Variants of a helical minibinder against an NTF2 family protein

The surface covered by this binder is a ridge of exposed loop on a nuclear transport factor 2 family protein from Cytophagales, together with the strand residues beside it and a second, charged loop nearby. The sequence used here may be a single domain of the full protein. The binder is a 77-residue minibinder whose three helices supply nearly all of its contacts. All structures and all effects on binding described here were computed by models; none was measured in an experiment.

Target sequence: MKTNILTLAMSLLLATACQAQSNKEEKLVKQVIMNFSSFGDQQDADGLDKLLDANFRIVMNQLFGSKEVSVMDKTTYLEKIRTKEFGGDKREVKIQNLQIDGKTALARVTLKGTKMTMVSMLQLIKNHAGHWQLVSDLPTIL

Starting binder sequence: MSREDEVLVRAARIYREFFQGRASQEAVRRIAEELEEVLGPQAHRAILDFFDLLMRPDAPQMSDEELARRVREKLAQ

The target's first loop runs from Leu63 to Glu68, with Phe64 as its most exposed greasy feature. In the starting model, binder residues Tyr15, Phe18 and Phe19 on helix 1, Val28 on helix 2, and Ile47, Phe50, Phe51 and Leu54 on helix 3 all touched Phe64. Met60, Met116 and Ile141 of the target extended that oily patch. Around it lay polar and charged ground: Ser66, Lys67, Glu68 and Ser70 on one side, Lys80, Glu85 and Phe86 on the other. Binder Glu36 paired with Lys67, binder Asp52 paired with Lys80, and binder His44 hydrogen-bonded to Ser66, Glu68 and Ser70. This design was the first baseline.

The first variant was Y15L/F18Q/D52F. With these mutations installed, the binder was predicted to prove far inferior to the baseline. Tyr15 had rested on target Phe64 and hydrogen-bonded to its backbone, Phe18 had covered Phe64 and Ile141, and Asp52 had held its salt bridge to Lys80. The model found no dependable placement for the variant, so no new contacts can be read from it. Leucine and phenylalanine cannot replace the hydrogen bond or the charge, which may have contributed, but the three mutations cannot be separated. The starting design remained the baseline.

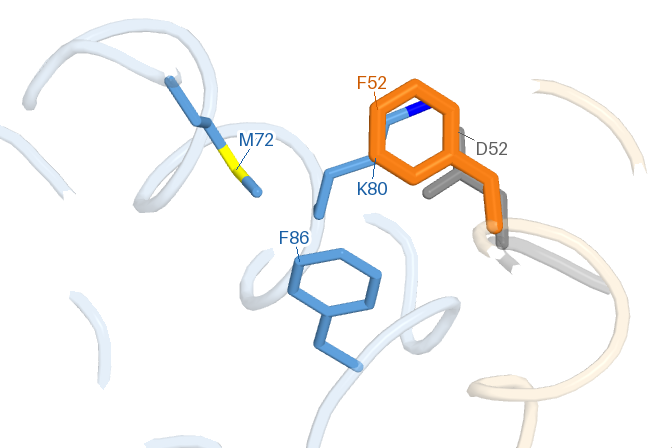
Close-up of D52F with the old side chain in gray, the new one in orange and target residues Met72, Lys80 and Phe86 in blue. Only one of the repeated predictions is pictured each time, with dashes for its possible hydrogen bonds; only those that persist from model to model count as bonds in the text.

The next variant, F19V/E36Y, changed helix 1 and helix 2. Its affinity was predicted to rise above the baseline. Val19 still lay against Phe64 and Met116 of the target, though the smaller side chain no longer reached Ile141. At position 36 the salt bridge to Lys67 disappeared, and Tyr36 instead lay along Lys67 and hydrogen-bonded to its backbone. His44 lost its hydrogen bond to Glu68. Tyrosine can offer both a broad ring and a polar group, which probably suited Lys67, but the gain belongs to the pair, since neither mutation was tested alone. Val19 and Tyr36 were carried into the new baseline.

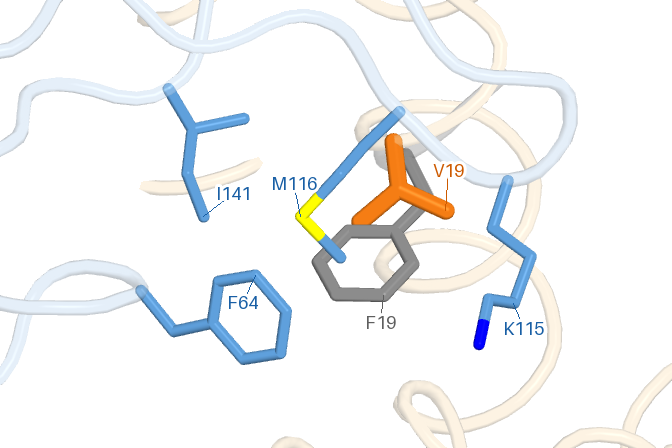
Close-up of F19V with target residues Phe64, Lys115, Met116 and Ile141.

A32L/Y36L placed two leucines on helix 2. The variant's engagement with the target was predicted to fade severely. In the baseline, Ala32 sat against target Gly65, and Tyr36 held Lys67 by contact and hydrogen bond. No trustworthy pose emerged for the variant. Leucine is bulkier than alanine and, unlike tyrosine, has no polar group to offer Lys67, so either change could have done harm. The baseline was unchanged.

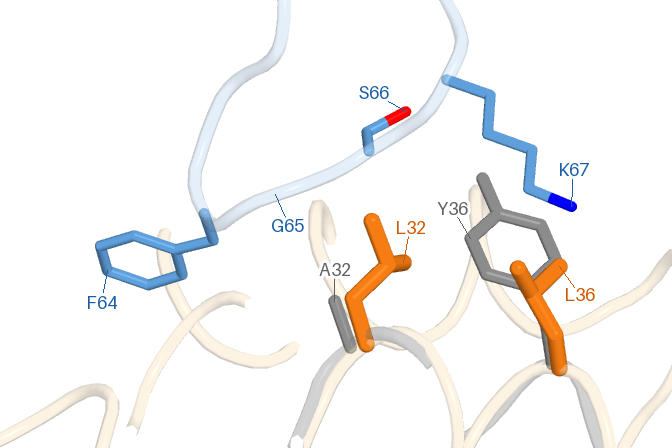
Close-up of A32L and Y36L, laid onto the earlier design's pose, with target residues Phe64, Gly65, Ser66 and Lys67.

Y15F/F18Q/D52L returned to three positions already examined, with different residues at two of them. For the binder in complex with the target, this was predicted to be an affinity-reducing change, though a less drastic one than the earlier triple. Phe15 kept its contact with target Phe64 but lost the hydrogen bond to that residue's backbone. Gln18 still touched Phe64 and let go of Ile141. Leu52 stayed against Phe86 while giving up the salt bridge to Lys80. Elsewhere, Arg56 of the binder gained a salt bridge with Glu85 and a hydrogen bond from its own backbone to Lys115, and Pro57 came to rest on Glu85. These gains apparently did not repay the lost polar contacts, and the baseline stood.

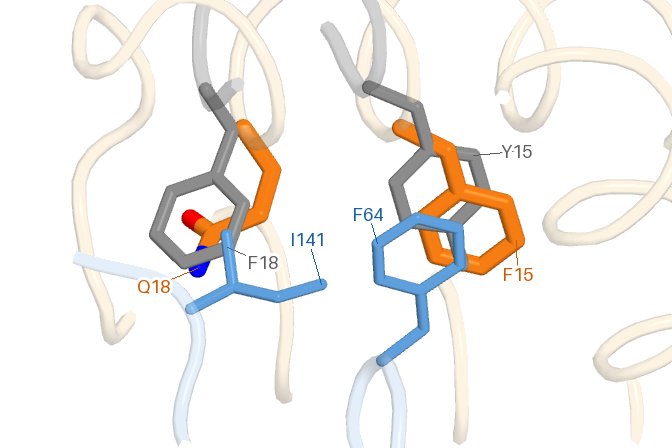
Close-up of F18Q and Y15F with target residues Phe64 and Ile141.

H44I was a single mutation in helix 3. With it installed, the binder was predicted to prove far inferior to the baseline. His44 had hydrogen-bonded to target Ser66 and rested against Glu68. The variant gave no reliable pose. Isoleucine cannot hydrogen-bond through its side chain, so it was probably a poor match for this polar edge of the loop. Because nothing else was altered, the predicted loss can be assigned to this position. His44 stayed.

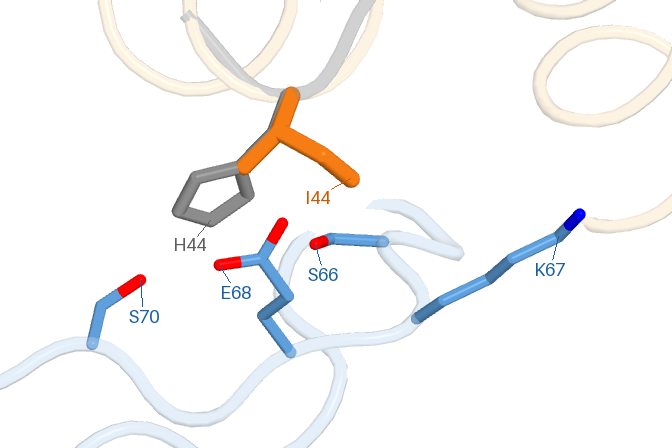
Close-up of H44I, laid onto the earlier design's pose, with target residues Ser66, Lys67, Glu68 and Ser70.

Y15L/R56E paired helix 1 with the loop after helix 3. The variant's affinity was predicted to sink far below the baseline. Tyr15 had supplied its contact and hydrogen bond at Phe64, while Arg56 had lain against target Glu85. Again the model could not settle on a pose. Glutamate at 56 would put a negative charge near another one, a likely source of repulsion, and leucine at 15 lacks tyrosine's polar group. The shares of the two cannot be told apart. Neither mutation was kept.

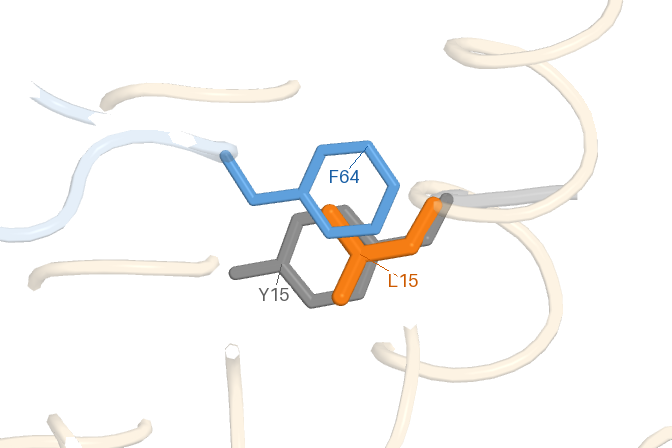
Close-up of Y15L, laid onto the earlier design's pose, with target residue Phe64.

R56W then tested position 56 alone. The variant's engagement with the target was predicted to weaken. Trp56 touched both Lys84 and Glu85 of the target, where Arg56 had touched only Glu85, so the added contact did not bring a better prediction. A plausible reason is that tryptophan gave up the positive charge that complements Glu85. Arg56 remained in the baseline.

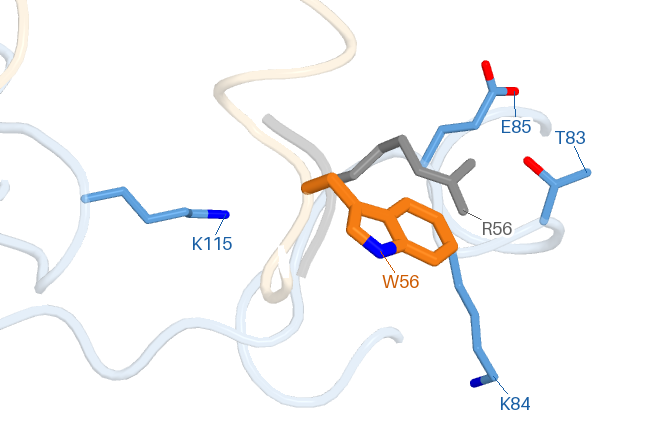
Close-up of R56W with target residues Thr83, Lys84, Glu85 and Lys115.

A32K/D52E altered one residue on helix 2 and one on helix 3. For the binder in complex with the target, this was predicted to be a strongly affinity-reducing change. Ala32 had fitted against Gly65, and Asp52 had paired with Lys80 while resting on Phe86. No credible pose was returned. Glutamate keeps the negative charge of aspartate, so loss of charge cannot be the explanation at 52; the long lysine at 32, in place of a very small residue, may have been the greater burden. That remains a guess, as the two were changed together. The baseline held.

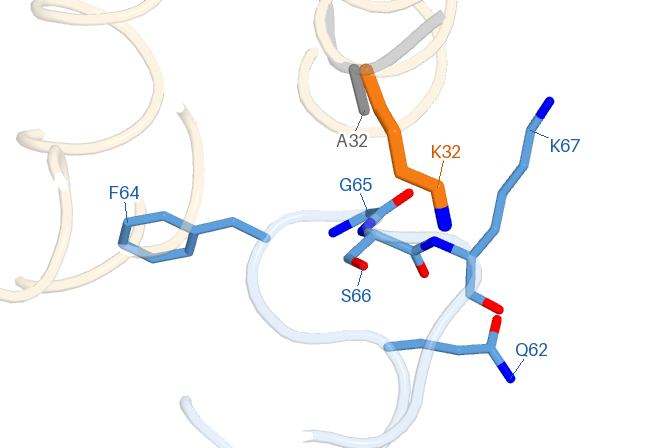
Close-up of A32K, laid onto the earlier design's pose, with target residues Gln62, Phe64, Gly65, Ser66 and Lys67.

D49S/L54F/P60D combined two mutations away from the contact surface with one on it. With all three installed, the binder was predicted to prove superior to the baseline. Neither position 49 nor position 60 had a lasting contact with the target before or after. Phe54 kept leucine's place against Phe64, and Tyr36 gained a hydrogen bond to Ser66. An aromatic ring facing target Phe64 may have helped, but the contacts do not show what Ser49 and Asp60 contributed. All three mutations entered the baseline.

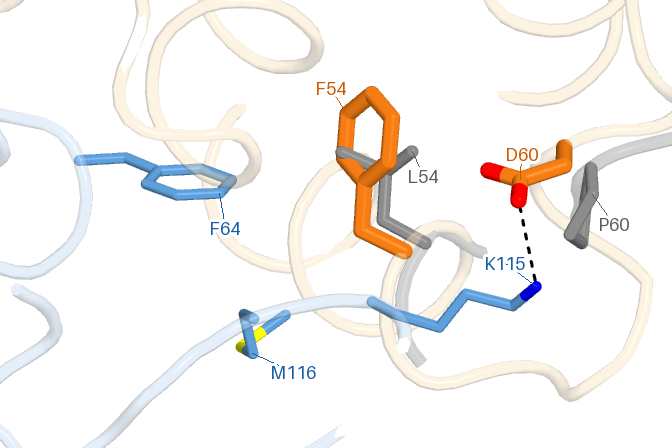
Close-up of L54F and P60D with target residues Phe64, Lys115 and Met116.

Y15H/L48K/F54Y came next. The variant's affinity was predicted to sink below the baseline. His15 still touched Phe64 but no longer hydrogen-bonded to its backbone. Leu48 had only grazed Leu63 and Ser70, and Lys48 kept just the slight touch on Ser70. Tyr54 left Phe64 for Met116, with a hydrogen bond from its own backbone to Lys115. There were gains too: His44 hydrogen-bonded to Glu68, Ile47 reached Leu63, and Arg56 met Glu85. Weaker coverage of Phe64 probably outweighed them, though no single mutation can be blamed. The baseline kept Tyr15, Leu48 and Phe54.

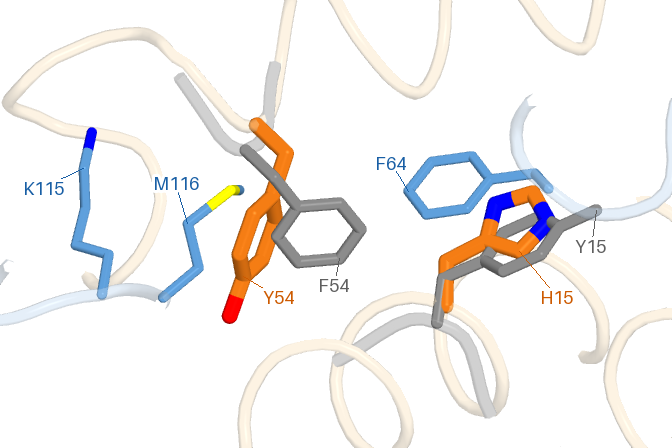
Close-up of F54Y and Y15H with target residues Phe64, Lys115 and Met116.

Y15S/I47V shortened two side chains. The variant's engagement with the target was predicted to fade severely. Tyr15 had contributed its ring and hydrogen bond at Phe64, and Ile47 had covered Phe64 and Ser66. The variant had no pose worth reading. Serine is far too small to replace tyrosine's ring, while valine is only slightly smaller than isoleucine, so the former seems the likelier cause. Both original residues were retained.

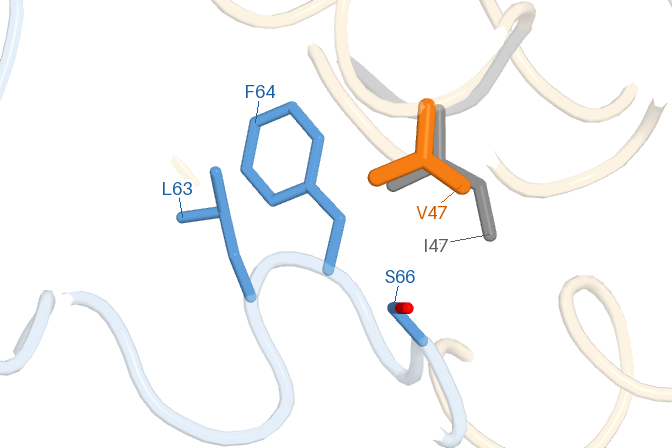
Close-up of I47V, laid onto the earlier design's pose, with target residues Leu63, Phe64 and Ser66.

E33M was a single mutation on helix 2. For the binder in complex with the target, it was predicted to be a strongly affinity-reducing change. Glu33 had no lasting contact with the target, and Met33 merely brushed Gln42 in a model where the binder had moved to a different pose. The contacts do not explain why so small a change had so large a predicted effect. Glu33 stayed in the baseline.

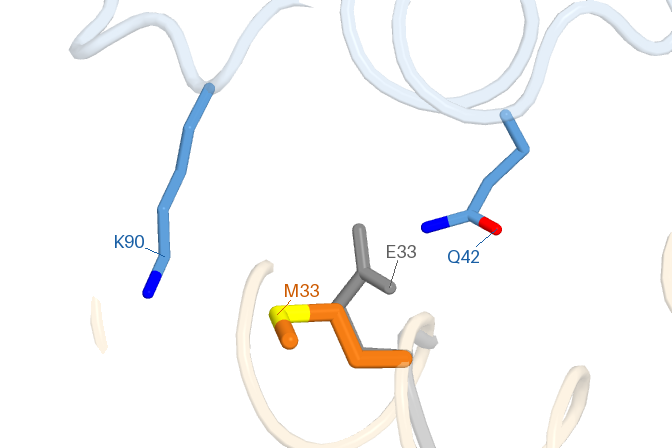
Close-up of E33M, with the old binder laid onto the new pose, and target residues Gln42 and Lys90.

I47M changed helix 3 alone. With it installed, the binder was predicted to prove superior to the baseline. Ile47 had covered Phe64 and Ser66; Met47 kept both and added Gly65. Val19 also regained Ile141 and Phe51 reached Met116, while Tyr36 lost its hydrogen bond to Ser66. Methionine's longer, unbranched chain probably let it cover more of the loop. Met47 joined the baseline.

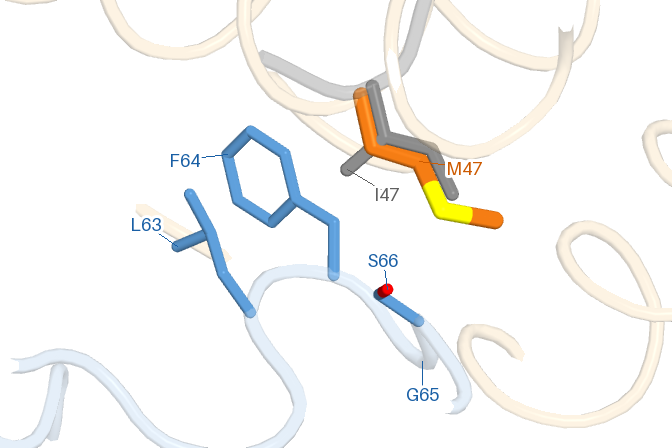
Close-up of I47M with target residues Leu63, Phe64, Gly65 and Ser66.

Y15A/Y36R removed both interface tyrosines. The variant's affinity was predicted to sink far below the baseline. Tyr15 had served Phe64, and Tyr36 had lain on Lys67 and hydrogen-bonded to its backbone. No dependable pose was found. Alanine removes the ring at 15, and arginine sets a positive charge near Lys67, so both changes look unfavorable, in unknown proportion. Both tyrosines stayed.

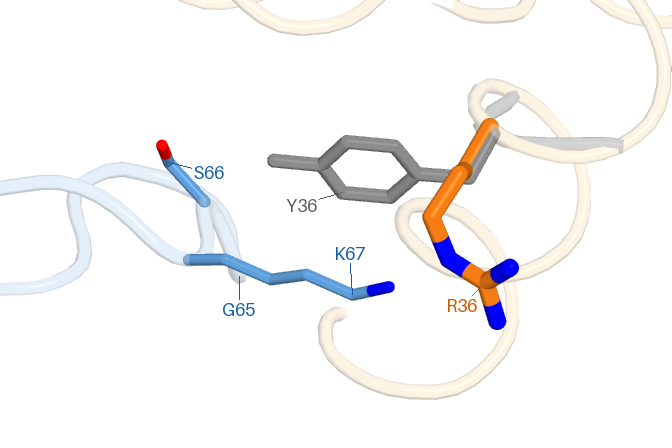
Close-up of Y36R, laid onto the earlier design's pose, with target residues Gly65, Ser66 and Lys67.

Y15Q/G21Q/V28A touched helix 1, the loop after it and helix 2. The variant's engagement with the target was predicted to fade severely. Gln15 and Ala28 had no lasting target contact, whereas Tyr15 and Val28 had both covered Phe64. Gly21 had skimmed Leu142; Gln21 skimmed Lys30 instead. Met47 lost Gly65 and Phe50 lost Phe64. The loss of nonpolar cover over Phe64 is a reasonable explanation for the group as a whole. The baseline was unaltered.

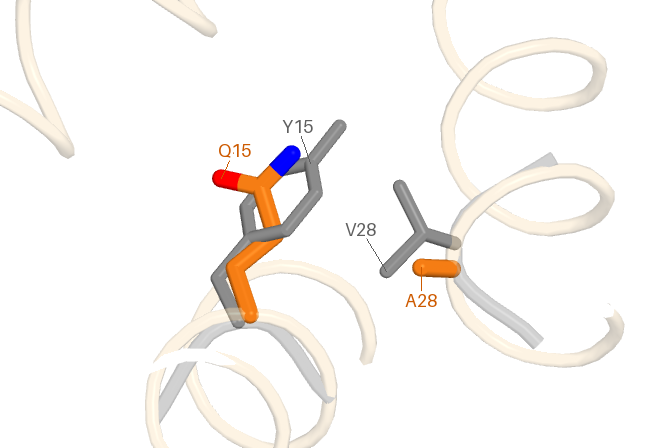
Close-up of Y15Q and V28A, with the old binder laid onto the new pose; no target residue is close enough to be drawn.

V19I/A32V/F54M made three changes among nonpolar residues. For the binder in complex with the target, this was predicted to be an affinity-reducing change. The binder took up a different pose, in which Ile19 only skimmed Gln31, Val32 rested on Gln42 and Met54 had no lasting contact. In the baseline, Val19 had covered Phe64, Met116 and Ile141, Ala32 had met Gly65, and Phe54 had met Phe64. The added bulk at 32 may have disturbed the fit, but the contacts cannot show which mutation shifted the binder. None was adopted.

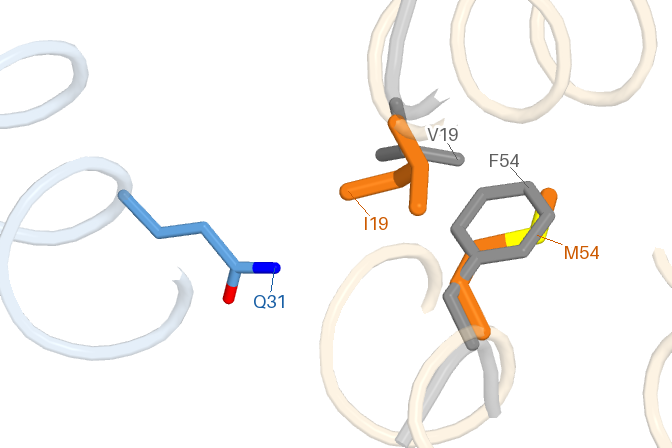
Close-up of V19I and F54M, with the old binder laid onto the new pose, and target residue Gln31.

The best design overall was therefore the one completed by I47M, which carries F19V/E36Y/I47M/D49S/L54F/P60D relative to the start. Its predicted binding was far better than that of the starting design, and its modelled interface was confident.

Final binder sequence: MSREDEVLVRAARIYREFVQGRASQEAVRRIAEELYEVLGPQAHRAMLSFFDLFMRPDADQMSDEELARRVREKLAQ

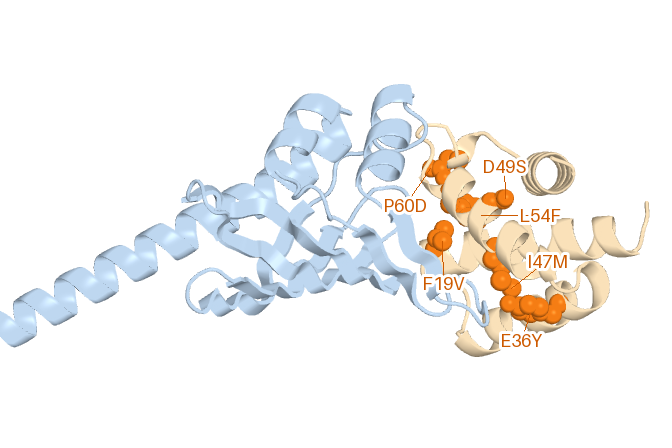
The whole final complex, with the target in pale blue, the binder in pale orange and the side chains that differ from the start as orange spheres.

Taken together, the predictions favor a binder that surrounds target Phe64 with nonpolar side chains and meets the polar rim with matched partners. Position 15 looks best as tyrosine: leucine, phenylalanine, histidine, serine, alanine and glutamine all appeared in weaker predicted variants, although always alongside other mutations. Position 47 favors methionine, the clearest gain because it was tested alone. Phenylalanine at 54 and valine at 19 belonged to improved combinations, and their replacements fared worse only in company, so the support there is softer. Phe18 and Val28 also seem worth keeping, while Phe50, Phe51 and Met55 complete the greasy surface but were never varied.

On the rim, position 44 wants a side chain that can hydrogen-bond near Ser66 and Glu68, and histidine is well supported. Tyrosine at 36 suits Lys67 better, by prediction, than leucine or arginine, within the combinations tried. Arginine at 56 is preferable to tryptophan beside Glu85, and glutamate there carries an obvious charge risk. Aspartate at 52 remains the sensible partner for Lys80, though no variant isolated it.

What to avoid is bulk at position 32, where leucine, lysine and valine all featured in weaker predictions and alanine fits against Gly65. Glu33 should also be left alone, even though its importance is unexplained. The value of Ser49 and Asp60 is still open, and testing each separately would settle whether they matter.